A nanobody against an archaeal DUF3795 domain-containing protein

The starting design was a nanobody that met its target, a DUF3795 domain-containing protein from Archaea, through all three CDR loops.

Target: MKAPSVRMAACGLDCQTCSLRTFPFDSEAAEEALSWYRKQGWLEEGEGVEEAVVKGLYCKGCHGPRNEHWSPDCWILACCVDARNLDTCTECREFPCKRLLDWSEGNEAYSQALRNLHSISKDFAGREY

Starting nanobody: QVQLVESGGGLVQAGDSLRLACAASGITGDIADMGWFRQAPGKEREYIARIMVRNDAAYYADSVKGRYTISRDNAKNTAYLQMNSLKPEDTANYYCAAQDAASMMYFSDPWDYWGQGTQVTVSS

Folding the sequences together gives this model.
Amino acid sequence: MKAPSVRMAACGLDCQTCSLRTFPFDSEAAEEALSWYRKQGWLEEGEGVEEAVVKGLYCKGCHGPRNEHWSPDCWILACCVDARNLDTCTECREFPCKRLLDWSEGNEAYSQALRNLHSISKDFAGREY
Amino acid sequence: QVQLVESGGGLVQAGDSLRLACAASGITGDIADMGWFRQAPGKEREYIARIMVRNDAAYYADSVKGRYTISRDNAKNTAYLQMNSLKPEDTANYYCAAQDAASMMYFSDPWDYWGQGTQVTVSS
């Protein structure tokens, strides 16, 4: 049985260490996330992890339930995960496709996501058949 | 380049209603939240409302609860702020803001994109 814990998002964002995903399970991540949510005014001082989850201030990643994803209308999620049933875009025969390249130039976080995908592709070079 | 453009501001009388719109264009990523802020002369910018794209959940600052309603139209990439029972203290420049979905990973400033603002003036 393959574990469902793909740490990287389908698009290459680093979900392994992301407090938005981990704060319900990790007390250090919870401290960070709750403090930040309160600073934004999204959470009251007496509210904790349970209240944050009820308010939707979490993400279960690209392979969790769609209604528990931070961006459920994400086109990469629709293409890579829903239509093609892939873990990440590196598994697509068109990788890196033009739409993904254009998307990656939209901001530094997306540029870093693409670099993360390339890193995974390089790490699996010996696994290509 | 993402751009947010507010419209609908103006001069109204106390007790009146006004509807602001914020149209987003140039989007290449995903917008996860949209929100409204205001800044009265001599005061710091104040958060007033946000709406989550994921489930349309809306949240409001206490100063506007019951009087303001935030909504959005996903097909038009537009957020709306319906303001009812306006008071002179609601006079401010109103700003739309939006969160790129990736920004939450870094707990940086969640509002990546800002409009230029639209003035609302409520006379007594």

Numbering is sequential along each chain, rather than by an antibody scheme. The structures and binding changes described here were all computed, not measured.

CDR3 laid binder M104 and F107 against a largely hydrophobic surface around target L20 and W36, while binder D100 hydrogen-bonded to target N107 and Y110. CDR2 reached the target loops carrying G56 and W70, and CDR1 sat beside target C74. Each variant was built on the working design, the best so far, and replaced it only if predicted to bind better.

1. With D to N at position 30, R to S at 54 and F to T at 107, predicted recognition of the target was far poorer than in the starting design. No reliable pose emerged. Binder D30 had rested on target S71 and C74, R54 had hydrogen-bonded to the backbone of target G56, Y58 and N67, and F107 had covered target W36. Any of these changes could have been responsible.

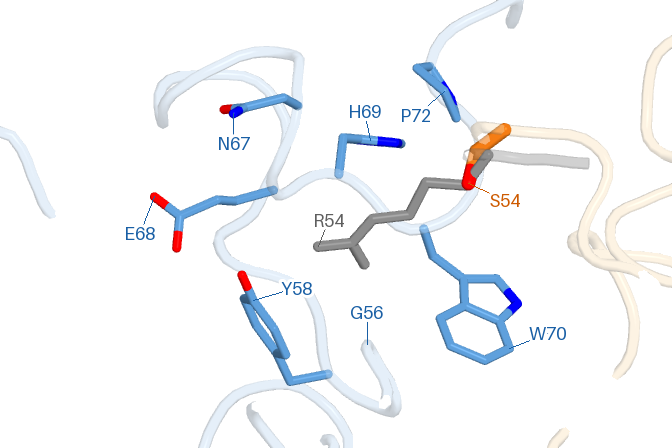
Binder R to S at 54, overlaid on the earlier pose near target G56, Y58 and N67, with the old side chain gray, the new one orange and target residues blue. In every panel, a dashed line is a polar contact in that particular model; a bond that most other predictions lack is treated as absent in the text.

2. Applied together, R to I at position 54 and S to G at 108 were predicted to be highly detrimental, leaving the pose uncertain. Isoleucine cannot make arginine's side-chain hydrogen bonds. Binder S108 had bonded to target W36 through its backbone, which glycine retains but may make more flexible.

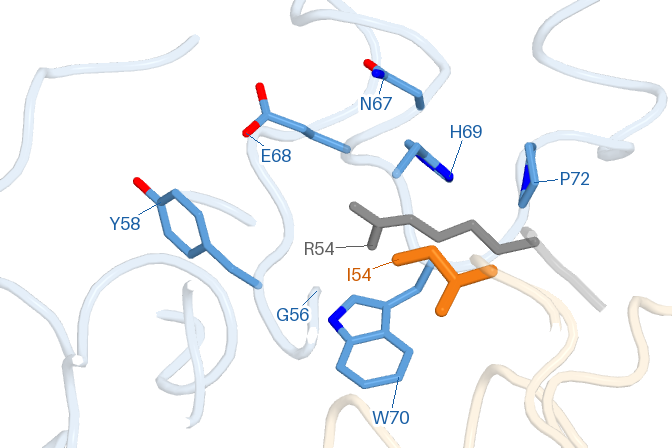
Binder R to I at 54, with target G56, Y58, N67 and W70.

3. The binder bearing Y to D at position 59 and A to T at 101 was predicted to engage less tightly than the working design. Binder Y59 had lain against target K55 and hydrogen-bonded to its backbone, whereas the shorter aspartate met target G41 instead. Binder T101 made firmer contact with target W70 than alanine had, but binder A32 lost that tryptophan, so the new contact may have been merely a trade.

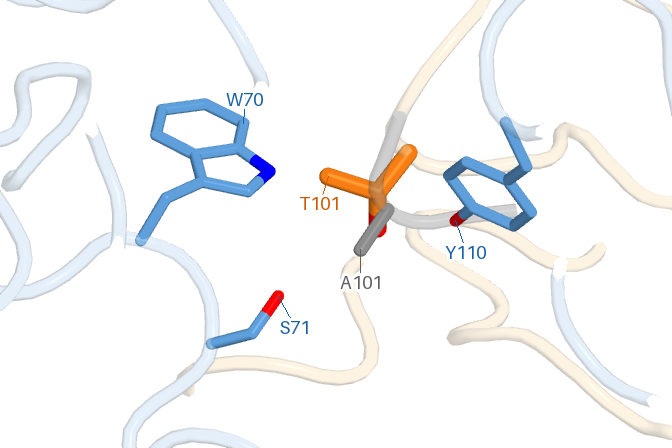
Binder A to T at 101, with target W70, S71 and Y110.

4. For T to D at position 28, D to N at 100 and F to T at 107, modelled binding got much worse, with no dependable pose. Binder T28 had only grazed the target. More plausibly, the cost lay in altering binder D100, which bonded to target N107 and Y110, or in putting a small polar residue against target W36.

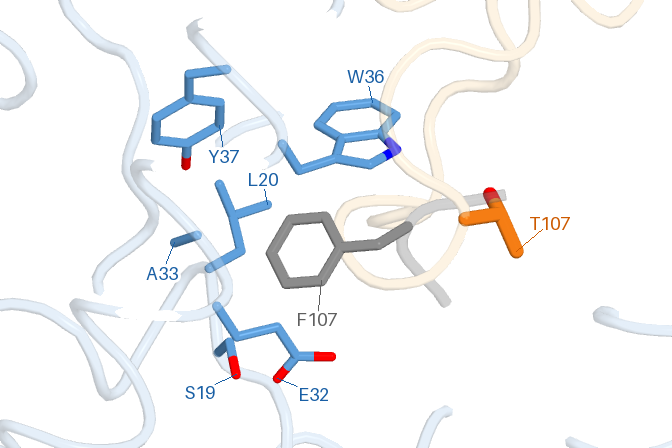
Binder F to T at 107, overlaid on the earlier pose near target L20, E32 and W36.

5. With A to P at position 101, F to I at 107 and S to R at 108 included, the binder was expected to fall far short of the working design. It could not be placed confidently. Binder residues 107 and 108 had both offered backbone hydrogen bonds to target W36, and proline or a β-branched isoleucine may have disturbed the loop presenting them.

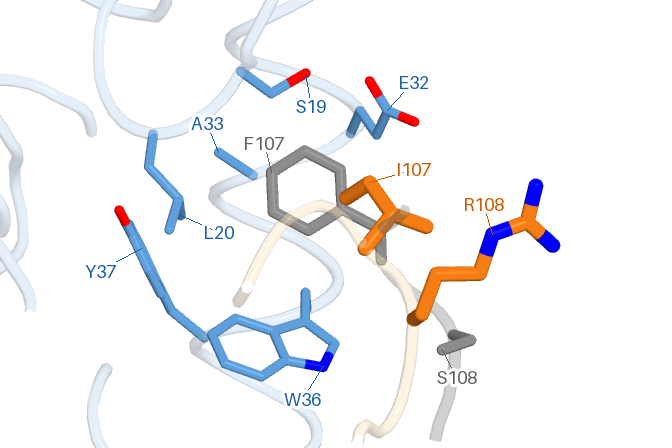
Binder F to I at 107 and S to R at 108, with target L20, E32 and W36.

6. In the variant with M to I at position 104 and F to L at 107, predicted recognition was far poorer and the pose unresolved. Binder M104 had nestled among target L20, W36, Y37, W42 and W70. A flexible, unbranched methionine may fit that aromatic pocket better than isoleucine, although the neighbouring phenylalanine changed too.

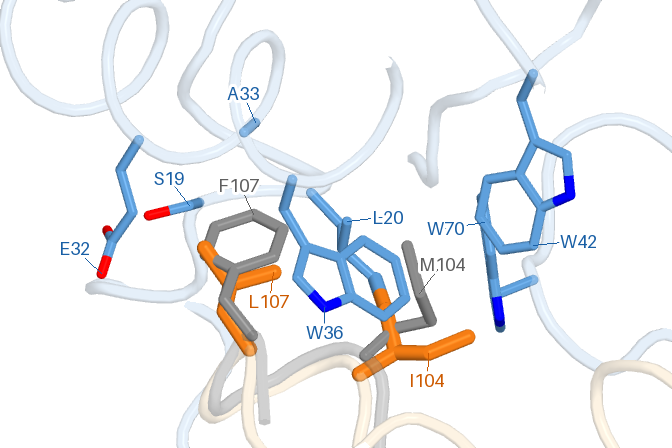
Binder M to I at 104 and F to L at 107, with target L20, W36, W42 and W70.

7. Together, M to L at position 52 and R to I at 54 were predicted to be beneficial, and this became the working design. Binder residue 52 kept target W70 and exchanged target G56 for W42. Binder I54 gave up the arginine's hydrogen bonds and settled against target H69 and W70, while binder R50 gained a bond to target Q40. Hydrophobic packing apparently compensated for the lost polar network. The same isoleucine had appeared in variant 2, so its accompanying mutation evidently mattered.

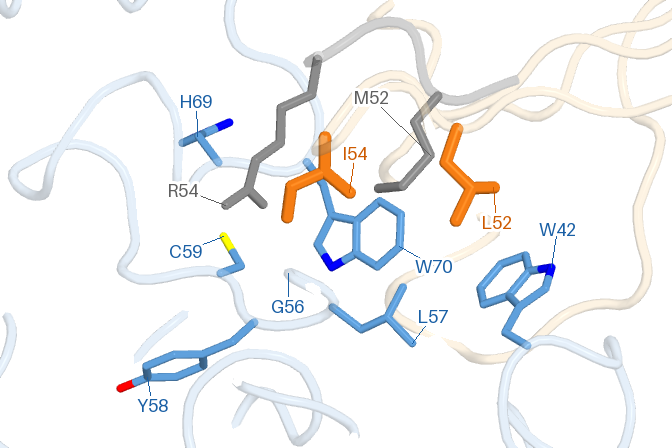
Binder M to L at 52 and R to I at 54, with target W42, H69 and W70.

8. The binder bearing Q to F at position 99 and F to L at 107 was predicted to engage more tightly, and was carried forward. Binder F99 lay against target W36, which glutamine had only brushed. Binder L107 let go of target S19 and A33 but kept target L20, E32 and W36, including the backbone hydrogen bond. Leucine was therefore acceptable here, casting suspicion on the position 104 mutation in variant 6, though the background differed.

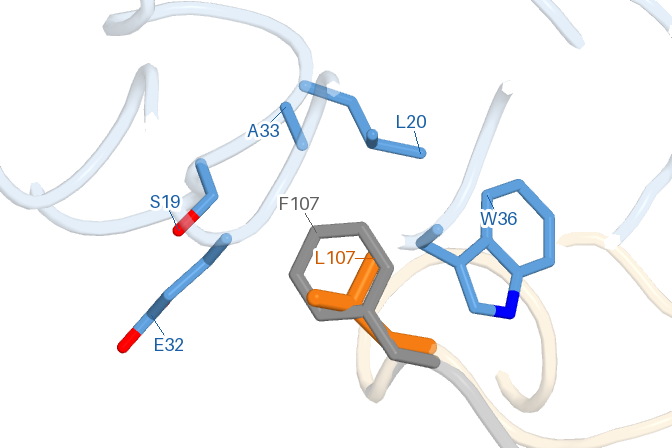
Binder F to L at 107, with target L20, E32 and W36.

9. Turning to T to I at position 28 and D to S at 30, predicted binding got much worse, and no convincing pose remained. Binder T28 had been marginal, whereas D30 had touched target C74 and made a backbone hydrogen bond to target Y110. That makes the aspartate the likelier loss, without proving it.

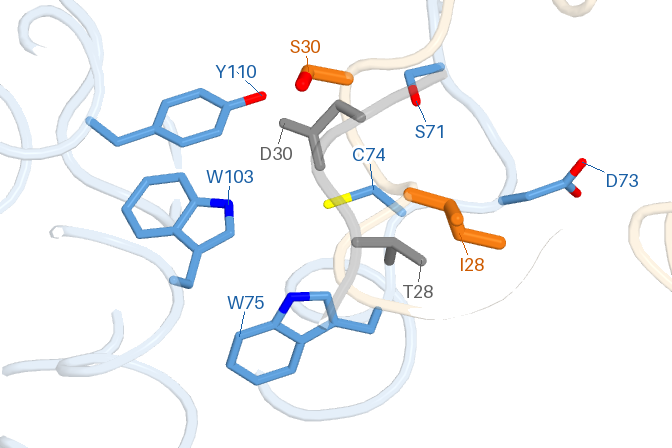
Binder T to I at 28 and D to S at 30, overlaid on the earlier pose near target C74, W103 and Y110.

10. Given L to Y at position 107 and S to Y at 108, the binder was expected to underperform the working design badly. Its placement was uncertain. Phenylalanine had fitted at 107, so an aromatic ring alone is a poor explanation. The added hydroxyl near target L20, or a second bulky ring beside target W36, may have been unwelcome.

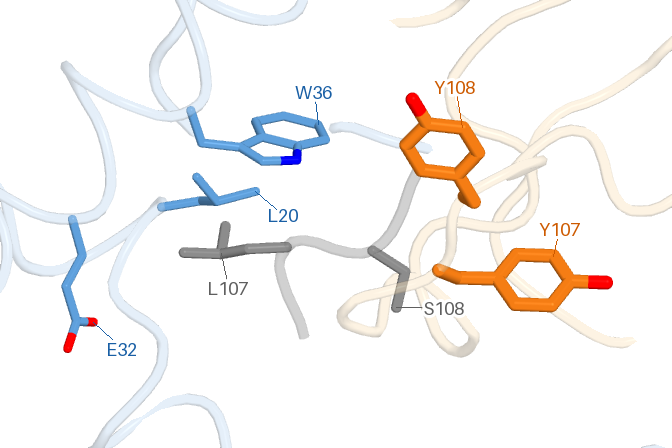
Binder L to Y at 107 and S to Y at 108, overlaid on the earlier pose near target L20, E32 and W36.

11. In the variant with D to R at position 30 and R to Y at 50, predicted recognition was far poorer, without a trustworthy pose. The first mutation reversed a charge and added length beside target C74. The second removed the arginine that had hydrogen-bonded to both the side chain and backbone of target Q40, an arrangement tyrosine could hardly reproduce.

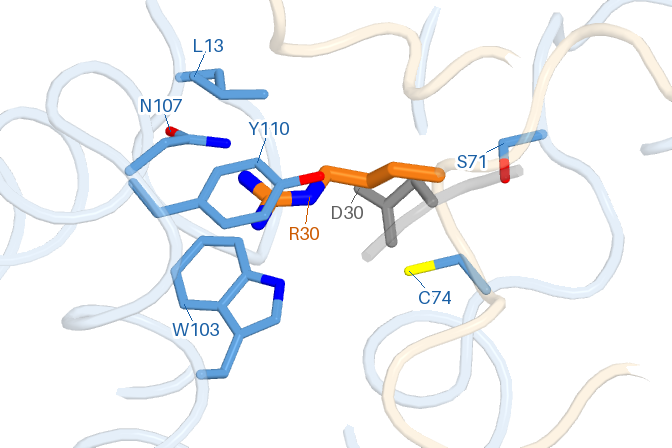
Binder D to R at 30, overlaid on the earlier pose near target C74, W103 and Y110.

12. Applied jointly, D to E at position 33, F to K at 99 and P to D at 110 were predicted to help binding, giving a new working design. The longer binder E33 reached target W42, which aspartate had only skimmed. Binder K99 largely withdrew from target W36, and binder D110 made no persistent contact. However, the unchanged binder D109 now hydrogen-bonded to target W36 and met target K39, so part of the gain may have come from CDR3 resettling.

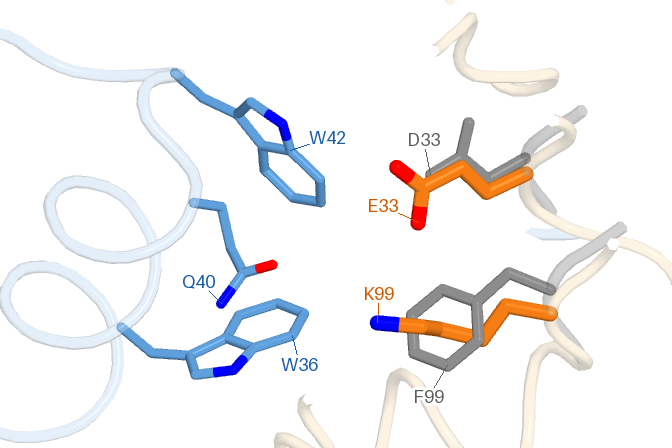
Binder D to E at 33 and F to K at 99, with target W36, Q40 and W42.

13. The binder bearing L to N at position 52, Y to N at 59 and S to K at 108 was predicted to engage less tightly. Binder N52 kept target W42 and added W70, N59 slipped from target W42 toward Q40, and residue 108 stayed peripheral. Elsewhere, binder R50 lost target W42 and its bond to the target Q40 backbone, and binder D100 lost its bond to target Y110. These losses probably outweighed new CDR2 contacts around target L57.

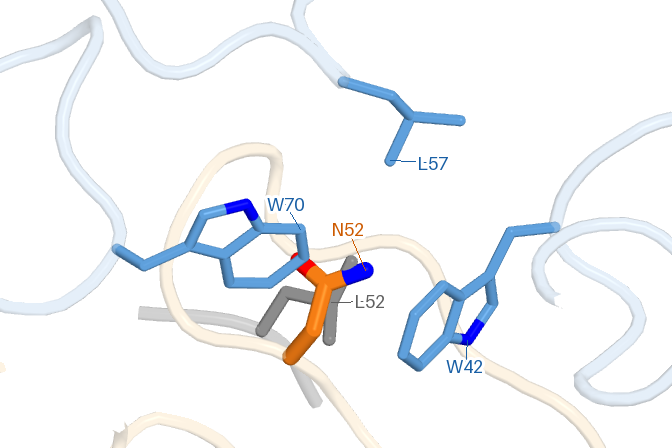
Binder L to N at 52, with target W42, L57 and W70.

14. For L to M at position 52, Y to R at 59 and L to V at 107, modelled binding got much worse. Binder M52 added contacts with target L57 and W70, and V107 kept leucine's partners. Binder R59 hydrogen-bonded to the backbone of target G41 and W42, but brought positive charge close to target K55. Binder E33 and M104 also both lost target W42. Repulsion and poorer packing on that tryptophan are plausible causes.

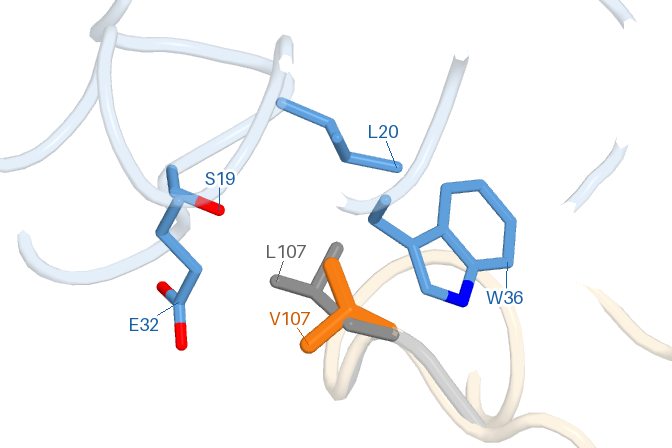
Binder L to V at 107, with target L20, E32 and W36.

15. With R to I at position 50 and I to N at 54 included, the binder was expected to trail the working design by a wide margin. No clear pose was found. The polarities were seemingly mismatched at both sites: isoleucine could not take over the bonds to target Q40, and asparagine offered less hydrophobic surface to target H69 and W70.

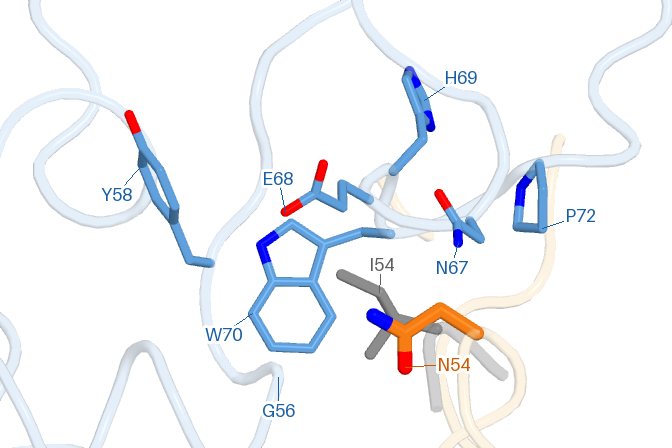
Binder I to N at 54, overlaid on the earlier pose near target E68, H69 and W70.

16. In the variant with D to E at position 30, E to D at 33 and R to F at 50, predicted recognition was far poorer and the pose indeterminate. In the working design, binder D30 hydrogen-bonded to target W103 and Y110, a geometry that glutamate might overshoot. Shortening binder residue 33 and replacing R50 also threatened the contacts with target W42 and Q40.

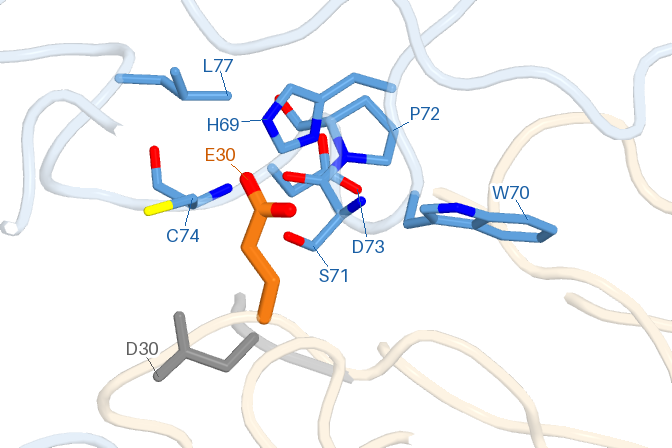
Binder D to E at 30, overlaid on the earlier pose near target S71, D73 and C74.

17. Combined, G to K at position 29 and L to S at 107 were predicted to be strongly detrimental, and the binder had no settled position. Binder G29 had made a backbone-to-backbone hydrogen bond with target C74, a close approach that a side chain might obstruct. Serine at 107 would also leave target L20 and W36 poorly covered.

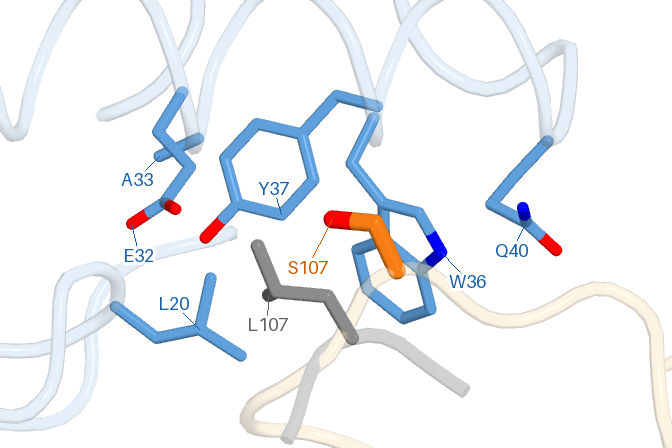
Binder L to S at 107, overlaid on the earlier pose near target L20, E32 and W36.

18. The binder bearing G to D at position 29 and D to I at 109 was predicted to engage far less tightly, with no credible pose. Binder D109 had formed a salt bridge with target K39 and hydrogen bonds to target W36 and Q40, which isoleucine's side chain cannot make. The glycine beside target C74 was also replaced, so the blame could not be divided.

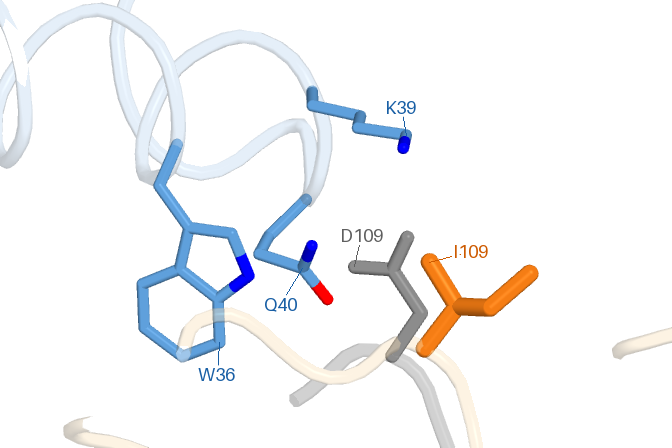
Binder D to I at 109, overlaid on the earlier pose near target W36, K39 and Q40.

The best design overall was variant 12, which had a confidently modelled interface and was predicted to bind far better than the start. It carried D to E at position 33, M to L at 52, R to I at 54, Q to K at 99, F to L at 107 and P to D at 110.

Final nanobody: QVQLVESGGGLVQAGDSLRLACAASGITGDIAEMGWFRQAPGKEREYIARILVINDAAYYADSVKGRYTISRDNAKNTAYLQMNSLKPEDTANYYCAAKDAASMMYLSDDWDYWGQGTQVTVSS

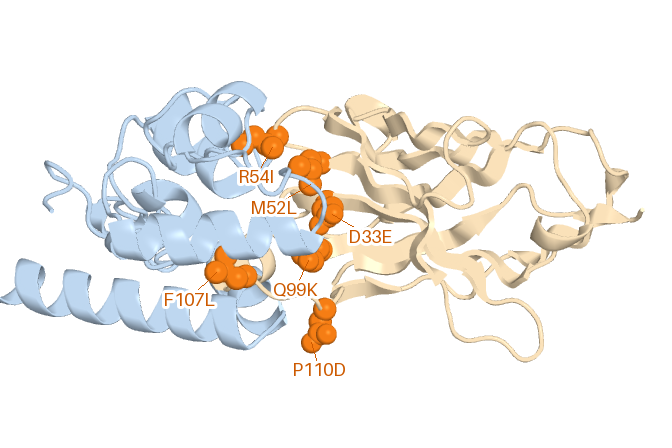
The whole final complex, with the target pale blue, the binder pale orange and the side chains that differ from the start as orange spheres.

For this target, the predictions favored hydrophobic cover for its tryptophans, edged by well-placed polar groups. Binder M104 lay among target L20, W36, W42 and W70, with leucine or phenylalanine at 107 against target W36. Binder L52 and Y59, along with the longer acid E33, covered target W42, and binder I54 met target H69 and W70. The polar anchors were binder R50 to target Q40, D109 to target K39, D30 to target W103 and Y110, and D100 to target Y110, with binder G29 allowing backbone contact at target C74.

The predictions disfavored variants that replaced binder G29, D30 or R50, put polar or β-branched residues at 107, or brought positive charge near target K55. Because every variant combined mutations, these preferences remain inferences about individual positions, and a substitution that fared poorly in one combination could still be useful in another.